The target was a bacterial acylphosphatase: MALGTRNYNVSGQVQGVGYRWFVMRRAHALGIVGWVRNRRDGTVEVWAEGEETVLDELEKELREGPPGASVRELHGGSVNSSGTHTDFIVRY

The starting binder was an antibody Fv: VH: QITLKESGPTLVKPTQTLTLTCTVSGFSVTDFPVHWIRQPPGKALEWLGVIEPNDDKYYNAAFMSRLTITKDNSKNQVVLTMNNMDPVDTATYYCARHSDRQPPLLYWGQGTLVTVSS VL: DIQMTQSPSSLSASVGDRVTITCKASQDIIDVLAWYQQKPGKAPKLLIYDASTRATGVPDRFSGSGYGTDFTFTISSLQPEDIATYFCQQSYTDTYTFGQGTKLEIK

Backbone model:
């Protein structure tokens, strides 16, 4: 299965509700590396590297979010890799 | 080694403002959030709040009207300020940090007892 | 805010006994529940995270289970050094909450 890199921006009620830790826990379970961070505009940004089918699964989970979050839109998709990530972390 | 240490006054009079400093080493306050927790003698742990590297803050709703958390990146310090202290605020105050991969608090300071009395 | 209700508030048991402590969340926190041990005069020590995963170096007599709102912490065979107060804590949201604690004594 092919490896890919995705960059997403998630809008809605997604800050302060545990969304970043939710993403990190799902990425760890899926073997995805990269990072997640809050943006000043109230959105959450996700950088994810992994197998394409696994990234599709992460995307579905990002759209749903954890209980308590309310995802309005998910923007973004495939991008060229520019980093050497070995883990998935919350970035500040 | 990752360490956190609380410092500040051990005795505060009612209505005064408490200021405590958490000095950290082994990591930077520009990389990891720092949390404040307190524990009245013989009672439960109470989470007070957190400051994140980007200066975002989350506070326990019960304390947010009189609680401020700030940081000094150059000194690698986090500062707790709590206004209008009352004898019920007598507690051991801790600062803490989560583990590298999980949100629970893995690294704790030794704590400092703050007594509020006239 | 999410309320965490722990029971019992205290208990006494003998060395070798199986000890069980429960924690109930006021809303679904899936499995984002931690257990801490606190000995007198010391800071809390993380034992269990994600409801059932032992932190590094924690003996296997300590275990946890649960999902959603109902969680259980177990010491399979109580040792003298396990005298402590035990706390559950949710970190499911960015505003953490602790249970009120369970004081464990040896009779």
């Amino acid at each position: 299965m092919a490896l890919g890199t995705r960059n997403y921006n998630v809008s809605g009620q997604v800050q302060g509700v545990g969304y970043r830790w939710f993403v990190m826990r799902r990425a760890h379970a899926l073997g995805i590396v990269g990072w997640v961070r809050n943006r000043r505009d109230g959105t959450v940004e996700v950088w994810a590297e992994g197998e394409e089918t696994v990234l599709d699964e992460l995307e579905k989970e990002l759209r749903e979010g954890p209980p308590g979050a309310s995802v309005r839109e998910l923007h973004g998709g495939s991008v060229n890799s520019s980093g050497t990530h070995t883990d998935f972390i919350v970035r500040y | 080694q990752i360490t956190l240490k609380e410092s500040g006054p051990t005795l505060v009079k009612p209505t005064q403002t408490l200021t405590l400093t958490c000095t950290v080493s082994g990591f930077s306050v520009t990389d990891f959030p720092v949390h404040w927790i307190r524990q009245p003698p013989g009672k439960a742990l109470e989470w007070l709040g957190v400051i994140e590297p980007n200066d975002d803050k989350y506070y326990n709703a019960a304390f947010m009207s009189r609680l401020t958390i700030t940081k000094d990146n150059s000194k690698n310090q986090v500062v707790l300020t709590m206004n209008n202290m009352d004898p019920v605020d007598t507690a051991t105050y801790y600062c803490a940090r989560h583990s590298d991969r999980q949100p629970p608090l893995l690294y704790w300071g030794q704590g400092t007892l703050v007594t509020v009395s006239s | 805010d999410i309320q965490m209700t722990q029971s019992p508030s205290s208990l006494s048991a003998s060395v070798g006994d199986r000890v069980t402590i429960t924690c109930k969340a006021s809303q679904d926190i899936i499995d984002v529940l931690a257990w801490y041990q606190q000995k007198p005069g010391k800071a809390p020590k993380l034992l269990i995270y994600d409801a059932s995963t032992r932190a590094t170096g924690v003996p296997d007599r300590f275990s946890g289970s649960g999902y959603g709102t109902d969680f259980t912490f177990t010491i399979s065979s109580l040792q003298p050094e396990d005298i402590a107060t035990y706390f559950c804590q949710q970190s499911y949201t960015d505003t953490y909450t602790f249970g009120q604690g369970t004081k464990l004594e040896i009779k």

The site centered on a target helix bearing Arg20, Trp21, Arg25 and Arg26, bordered by the Gly16–Gly18 loop, Pro66, Pro67 and the tail ending in Tyr92. Binder residues are marked VH or VL and numbered sequentially along each chain; unmarked residues belong to the target. Every structure and effect on binding below was a prediction model's presumably reasonable guess, not a measurement.

## Variant 1

VH aspartate 31, which only grazed target Tyr92, was mutated to asparagine. Under this mutation, predicted affinity hardly moved, suggesting that this peripheral charge mattered little. The starting design remained the baseline.

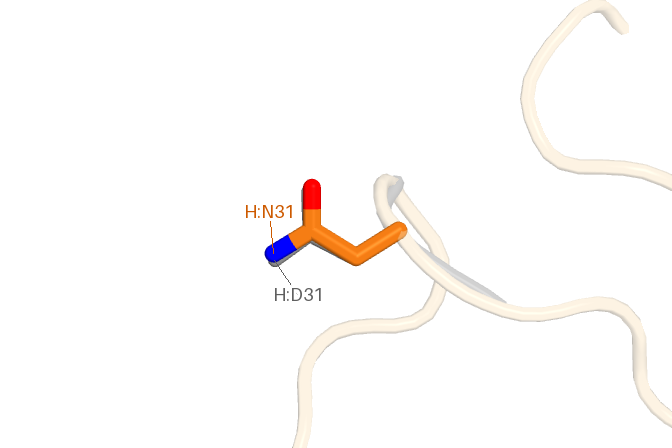
VH Asp31 to asparagine, old side chain gray and new orange, with no target residue (otherwise blue) near enough to draw. In every panel, a dashed line is a polar contact in that particular model; only those that persist from model to model count as bonds in the text.

## Variant 2

Four mutations came together: VH proline 53 to valine, VH proline 103 to phenylalanine, VL tyrosine 92 to leucine and VL aspartate 94 to tyrosine. The originals touched, respectively, target Tyr92, Trp21, Pro66–Pro67, and Gly16–Gly18 plus Arg20. With these in place, predicted binding fell sharply. No reliable pose emerged to explain why.

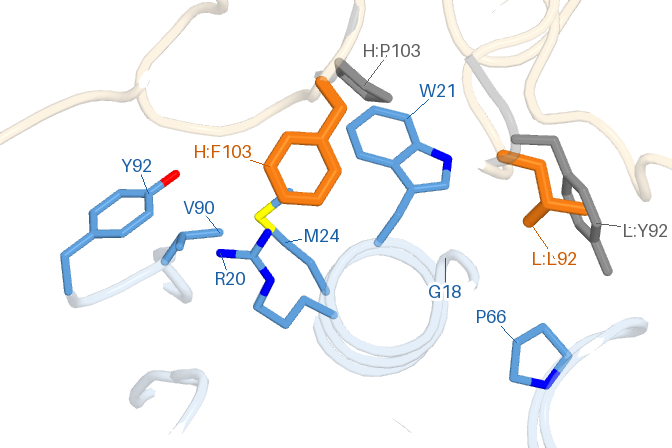
VL Tyr92 to leucine and VH Pro103 to phenylalanine, with target Arg20, Trp21 and Pro66.

## Variant 3

VH histidine 98, which rested against Trp21, was mutated to arginine. Once this was done, the modelled interaction was strengthened, and the variant became the baseline. Arginine kept the Trp21 contact and hydrogen-bonded to target Tyr92, probably thanks to its longer reach.

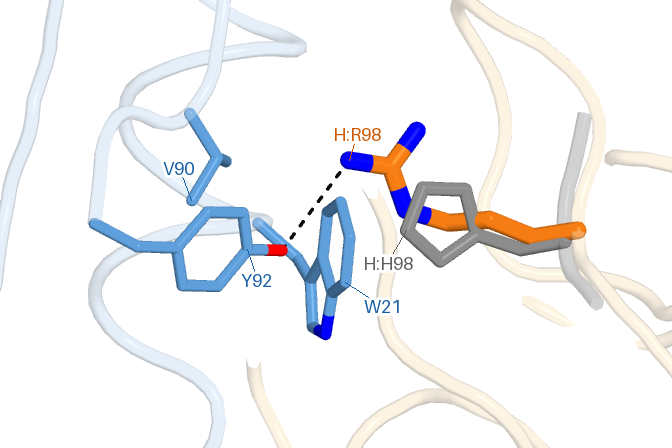
VH His98 to arginine, with target Trp21, Val90 and Tyr92.

## Variant 4

VH glutamate 52, salt-bridged to Arg20 and lying against target Tyr92, was mutated to tyrosine. If this change was made, binding was expected to be much poorer. The ring still met target Tyr92, but the salt bridge vanished and other contacts shifted. Losing the charge pair was the likely cost.

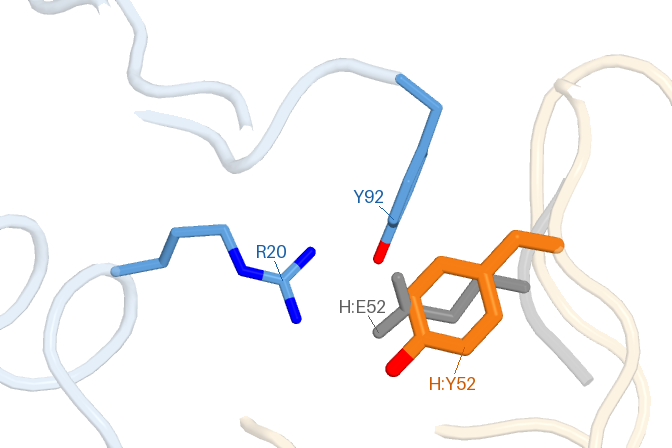
VH Glu52 to tyrosine, with target Arg20 and Tyr92.

## Variant 5

VL aspartate 94 was mutated to asparagine. The aspartate touched Gly16, hydrogen-bonded to the Val17 and Gly18 backbone, and paired with Arg20. In silico, the mutation lowered affinity. Asparagine made only a hydrogen bond to Arg20, suggesting that similar size could not substitute for negative charge.

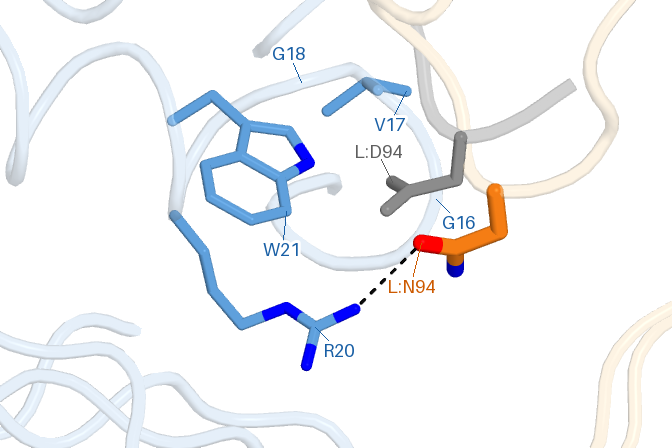
VL Asp94 to asparagine, with target Gly16–Gly18 and Arg20.

## Variant 6

VL threonine 93, which leaned on Val17, was mutated to valine. For this mutation, the model expected binding to hold, and the baseline was unchanged. The similarly shaped valine still met Val17, so the hydroxyl seemed dispensable.

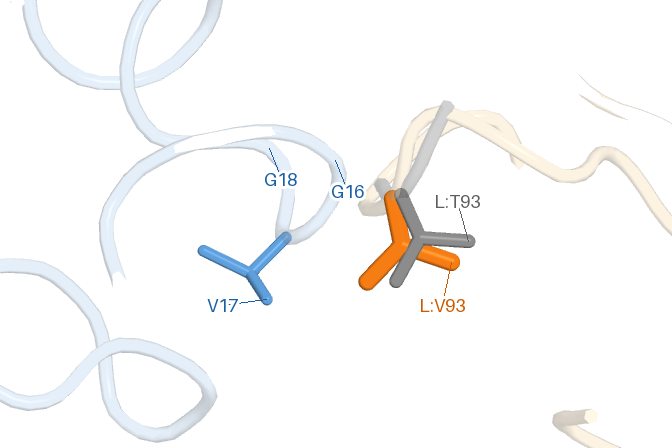
VL Thr93 to valine, with target Gly16–Gly18.

## Variant 7

VL isoleucine 30, which sat against Pro67, was mutated to glutamate. Under this mutation, predicted affinity moved upward, and it was carried forward. Glutamate formed salt bridges with Arg25 and Arg26, while VL Asp31 and VL Asp50 lost theirs to Arg25. One acid reaching both arginines apparently outweighed those losses.

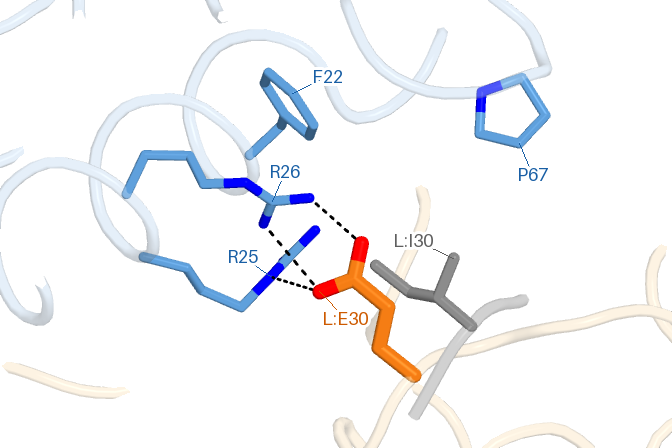
VL Ile30 to glutamate, with target Arg25, Arg26 and Pro67.

## Variant 8

This variant combined VH aspartate 31 to arginine, VH proline 53 to methionine, VH arginine 101 to histidine and VL aspartate 94 to glycine. The first two originals bordered target Tyr92, the third engaged His28 and Asp87, and the fourth held Gly16–Gly18 and Arg20. With these in place, computed binding fell steeply. The binder could not be placed with confidence, leaving the cause unresolved.

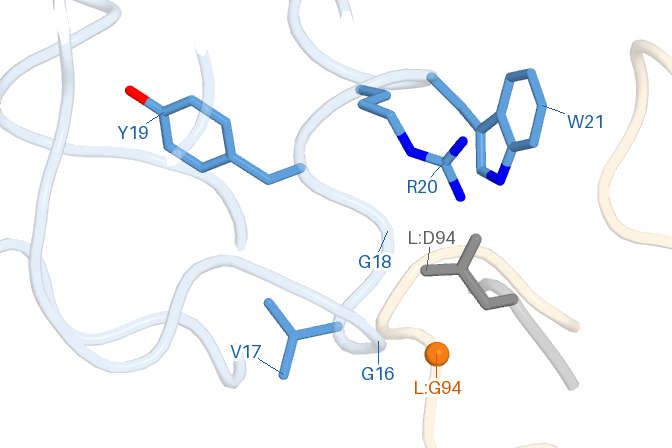
VL Asp94 to glycine, with target Gly16–Trp21.

## Variant 9

VH proline 33, which lay against target Tyr92, was mutated to tryptophan. Once it was replaced, the predicted interaction was severely undermined. Tryptophan touched Trp21 and hydrogen-bonded to target Tyr92, but VH Arg98 lost those same contacts. The bulky ring probably displaced a better partner.

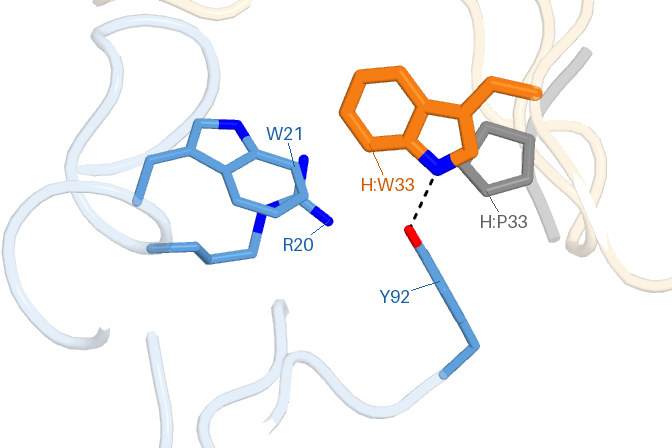
VH Pro33 to tryptophan, with target Arg20, Trp21 and Tyr92.

## Variant 10

VH proline 103, which contacted Trp21, was mutated to phenylalanine. If this change was made alone, binding was predicted to be far poorer. The ring additionally reached Met24 and Arg25, but VH Arg98 lost its hydrogen bond to target Tyr92, and VL Tyr92 left Arg25. Added bulk seemingly disturbed its neighbors.

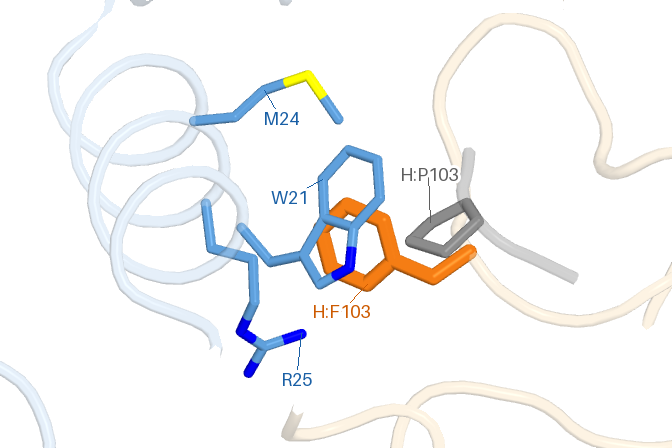
VH Pro103 to phenylalanine, with target Trp21, Met24 and Arg25.

## Variant 11

The mutations were VH serine 99 to leucine, VH arginine 101 to tyrosine, VL aspartate 31 to asparagine and VL leucine 33 to valine. Only the arginine had consistent target contacts, with His28 and Asp87. In silico, the set raised affinity, and all four entered the baseline.

VH Tyr101 settled against the hydrophobic Ile89, VL Asn31 brushed Arg25, and the other two still lacked steady contacts. The new packing may have helped, but no mutation was tested separately.

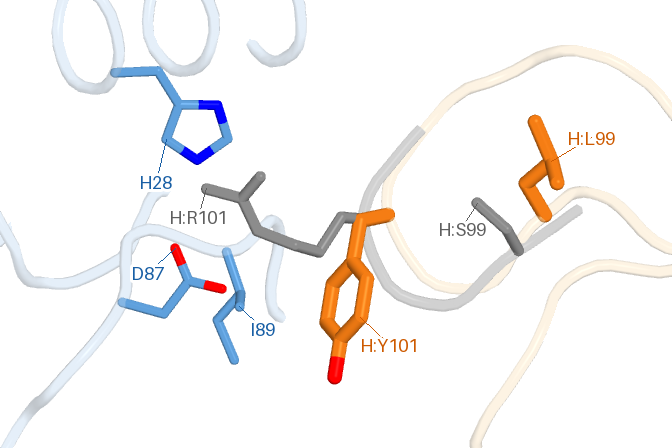
VH Arg101 to tyrosine and VH Ser99 to leucine, with target His28, Asp87 and Ile89.

## Variant 12

VH proline 53, which rested on target Tyr92, was mutated to tryptophan. For this mutation, the model expected binding to fall greatly. Tryptophan touched the same residue, so the contacts did not explain the drop.

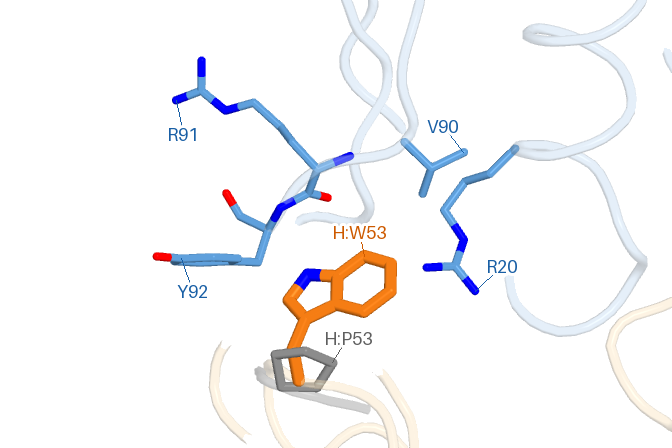
VH Pro53 to tryptophan, with target Arg20 and Val90–Tyr92.

## Variant 13

This variant joined VH glutamate 52 to serine, VH aspartate 56 to tyrosine, VL glutamate 30 to methionine and VL aspartate 94 to glutamate. VH Asp56 had hydrogen-bonded to Asn38, and the other acids had paired with Arg20, Arg25 or Arg26. Under these mutations, predicted affinity moved far downward. No trustworthy pose resulted; removing acids facing a basic surface was a plausible cause.

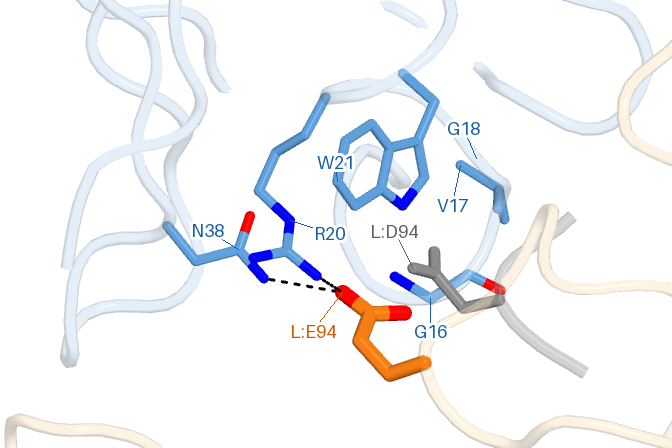
VL Asp94 to glutamate, with target Gly16–Gly18, Arg20 and Asn38.

## Variant 14

VH proline 53, still against target Tyr92, was mutated to alanine. With alanine in place, modelled binding fell. That contact survived, although VL Thr93 slipped off Val17. Since both smaller and larger replacements fared worse, proline's rigid backbone may have been shaping the loop.

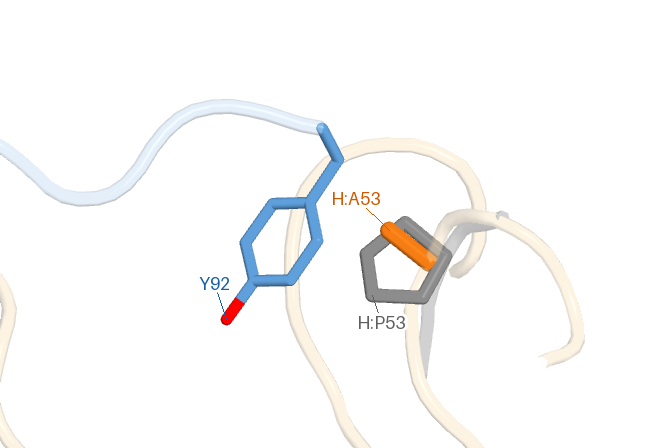
VH Pro53 to alanine, with target Tyr92.

## Variant 15

VL aspartate 94, the partner of Gly16–Gly18 and Arg20, was mutated to glycine alone. Once this was done, the predicted interaction was undermined. Glycine merely skimmed Gly18. A new backbone hydrogen bond between VL Thr93 and Gly18 apparently could not replace the carboxylate's network.

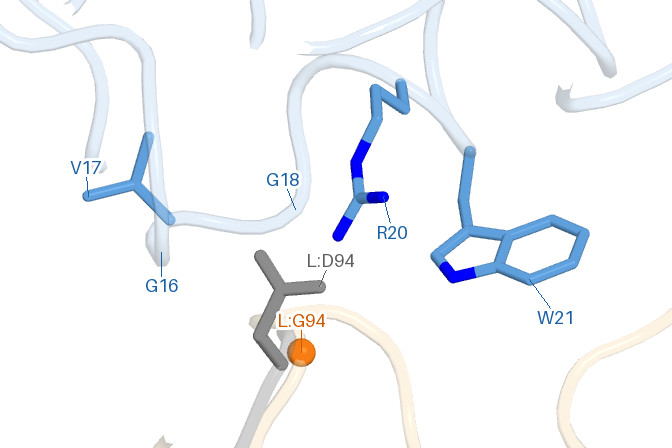
VL Asp94 to glycine, with target Gly16–Gly18, Arg20 and Trp21.

## Variant 16

The mutations were VH tyrosine 58 to glutamine, VL glutamine 27 to tyrosine, VL glutamate 30 to glycine and VL valine 32 to glutamine. The originals touched, respectively, Gly16 and Asn38, Pro67 (faintly), Arg25 and Arg26, and Arg25. If all were made, binding was expected to be much poorer.

VL Tyr27 lay against Pro67 and VL Gln32 against Arg25, but VH Gln58 only grazed the target and VL Gly30 made no lasting contact. The lost salt bridges plausibly contributed, though their share could not be isolated.

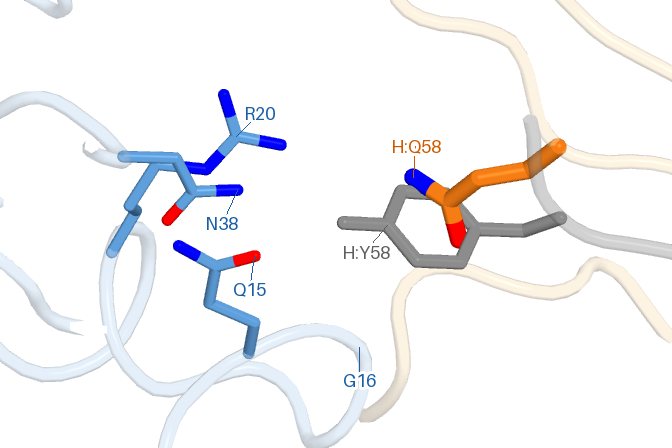
VH Tyr58 to glutamine, with target Gly16, Arg20 and Asn38.

## Variant 17

VH glutamine 102, which lightly touched Trp21, was mutated to methionine. In silico, this left affinity about the same, and the baseline stood. Methionine reached Met24, a hydrophobic contact that seemingly brought little net benefit.

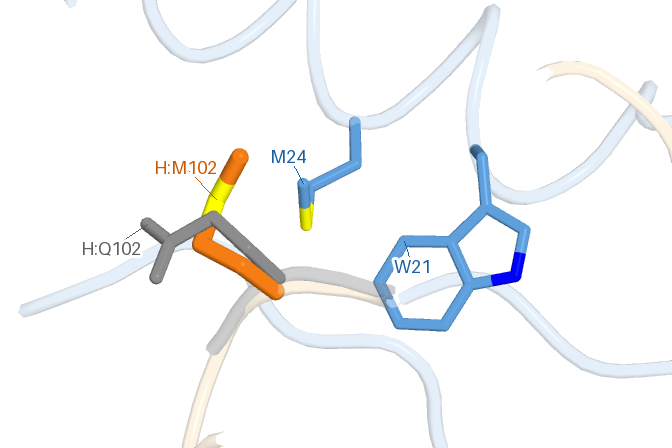
VH Gln102 to methionine, with target Trp21 and Met24.

## The design and its lessons

The best design was variant 11, predicted to bind far better than the start. It carried VH Arg98, VH Leu99, VH Tyr101, VL Glu30, VL Asn31 and VL Val33.

Its sequence was: VH: QITLKESGPTLVKPTQTLTLTCTVSGFSVTDFPVHWIRQPPGKALEWLGVIEPNDDKYYNAAFMSRLTITKDNSKNQVVLTMNNMDPVDTATYYCARRLDYQPPLLYWGQGTLVTVSS VL: DIQMTQSPSSLSASVGDRVTITCKASQDIENVVAWYQQKPGKAPKLLIYDASTRATGVPDRFSGSGYGTDFTFTISSLQPEDIATYFCQQSYTDTYTFGQGTKLEIK

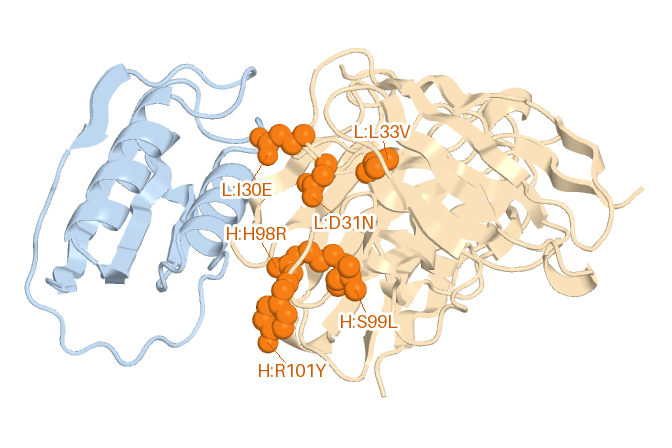
The final complex, target pale blue and binder pale orange, with side chains that differ from the start as orange spheres.

The predictions favored acids facing the target's arginines: VH Glu52 and VL Asp94 at Arg20, and VL Glu30 at Arg25 and Arg26. VL Asp94 also held the backbone of the Gly16–Gly18 loop. Around target Trp21 and Tyr92, they favored a long hydrogen-bond donor, VH Arg98, among compact prolines at VH 33, 53 and 103. VH Tyr101 against Ile89 was supported only as part of a group, while VH 31, VH 102 and VL 93 each tolerated the one replacement tested alone.

The predictions argued against removing the paired acids or replacing those prolines, especially with large aromatic rings, which lowered predicted affinity even when they touched more of the target.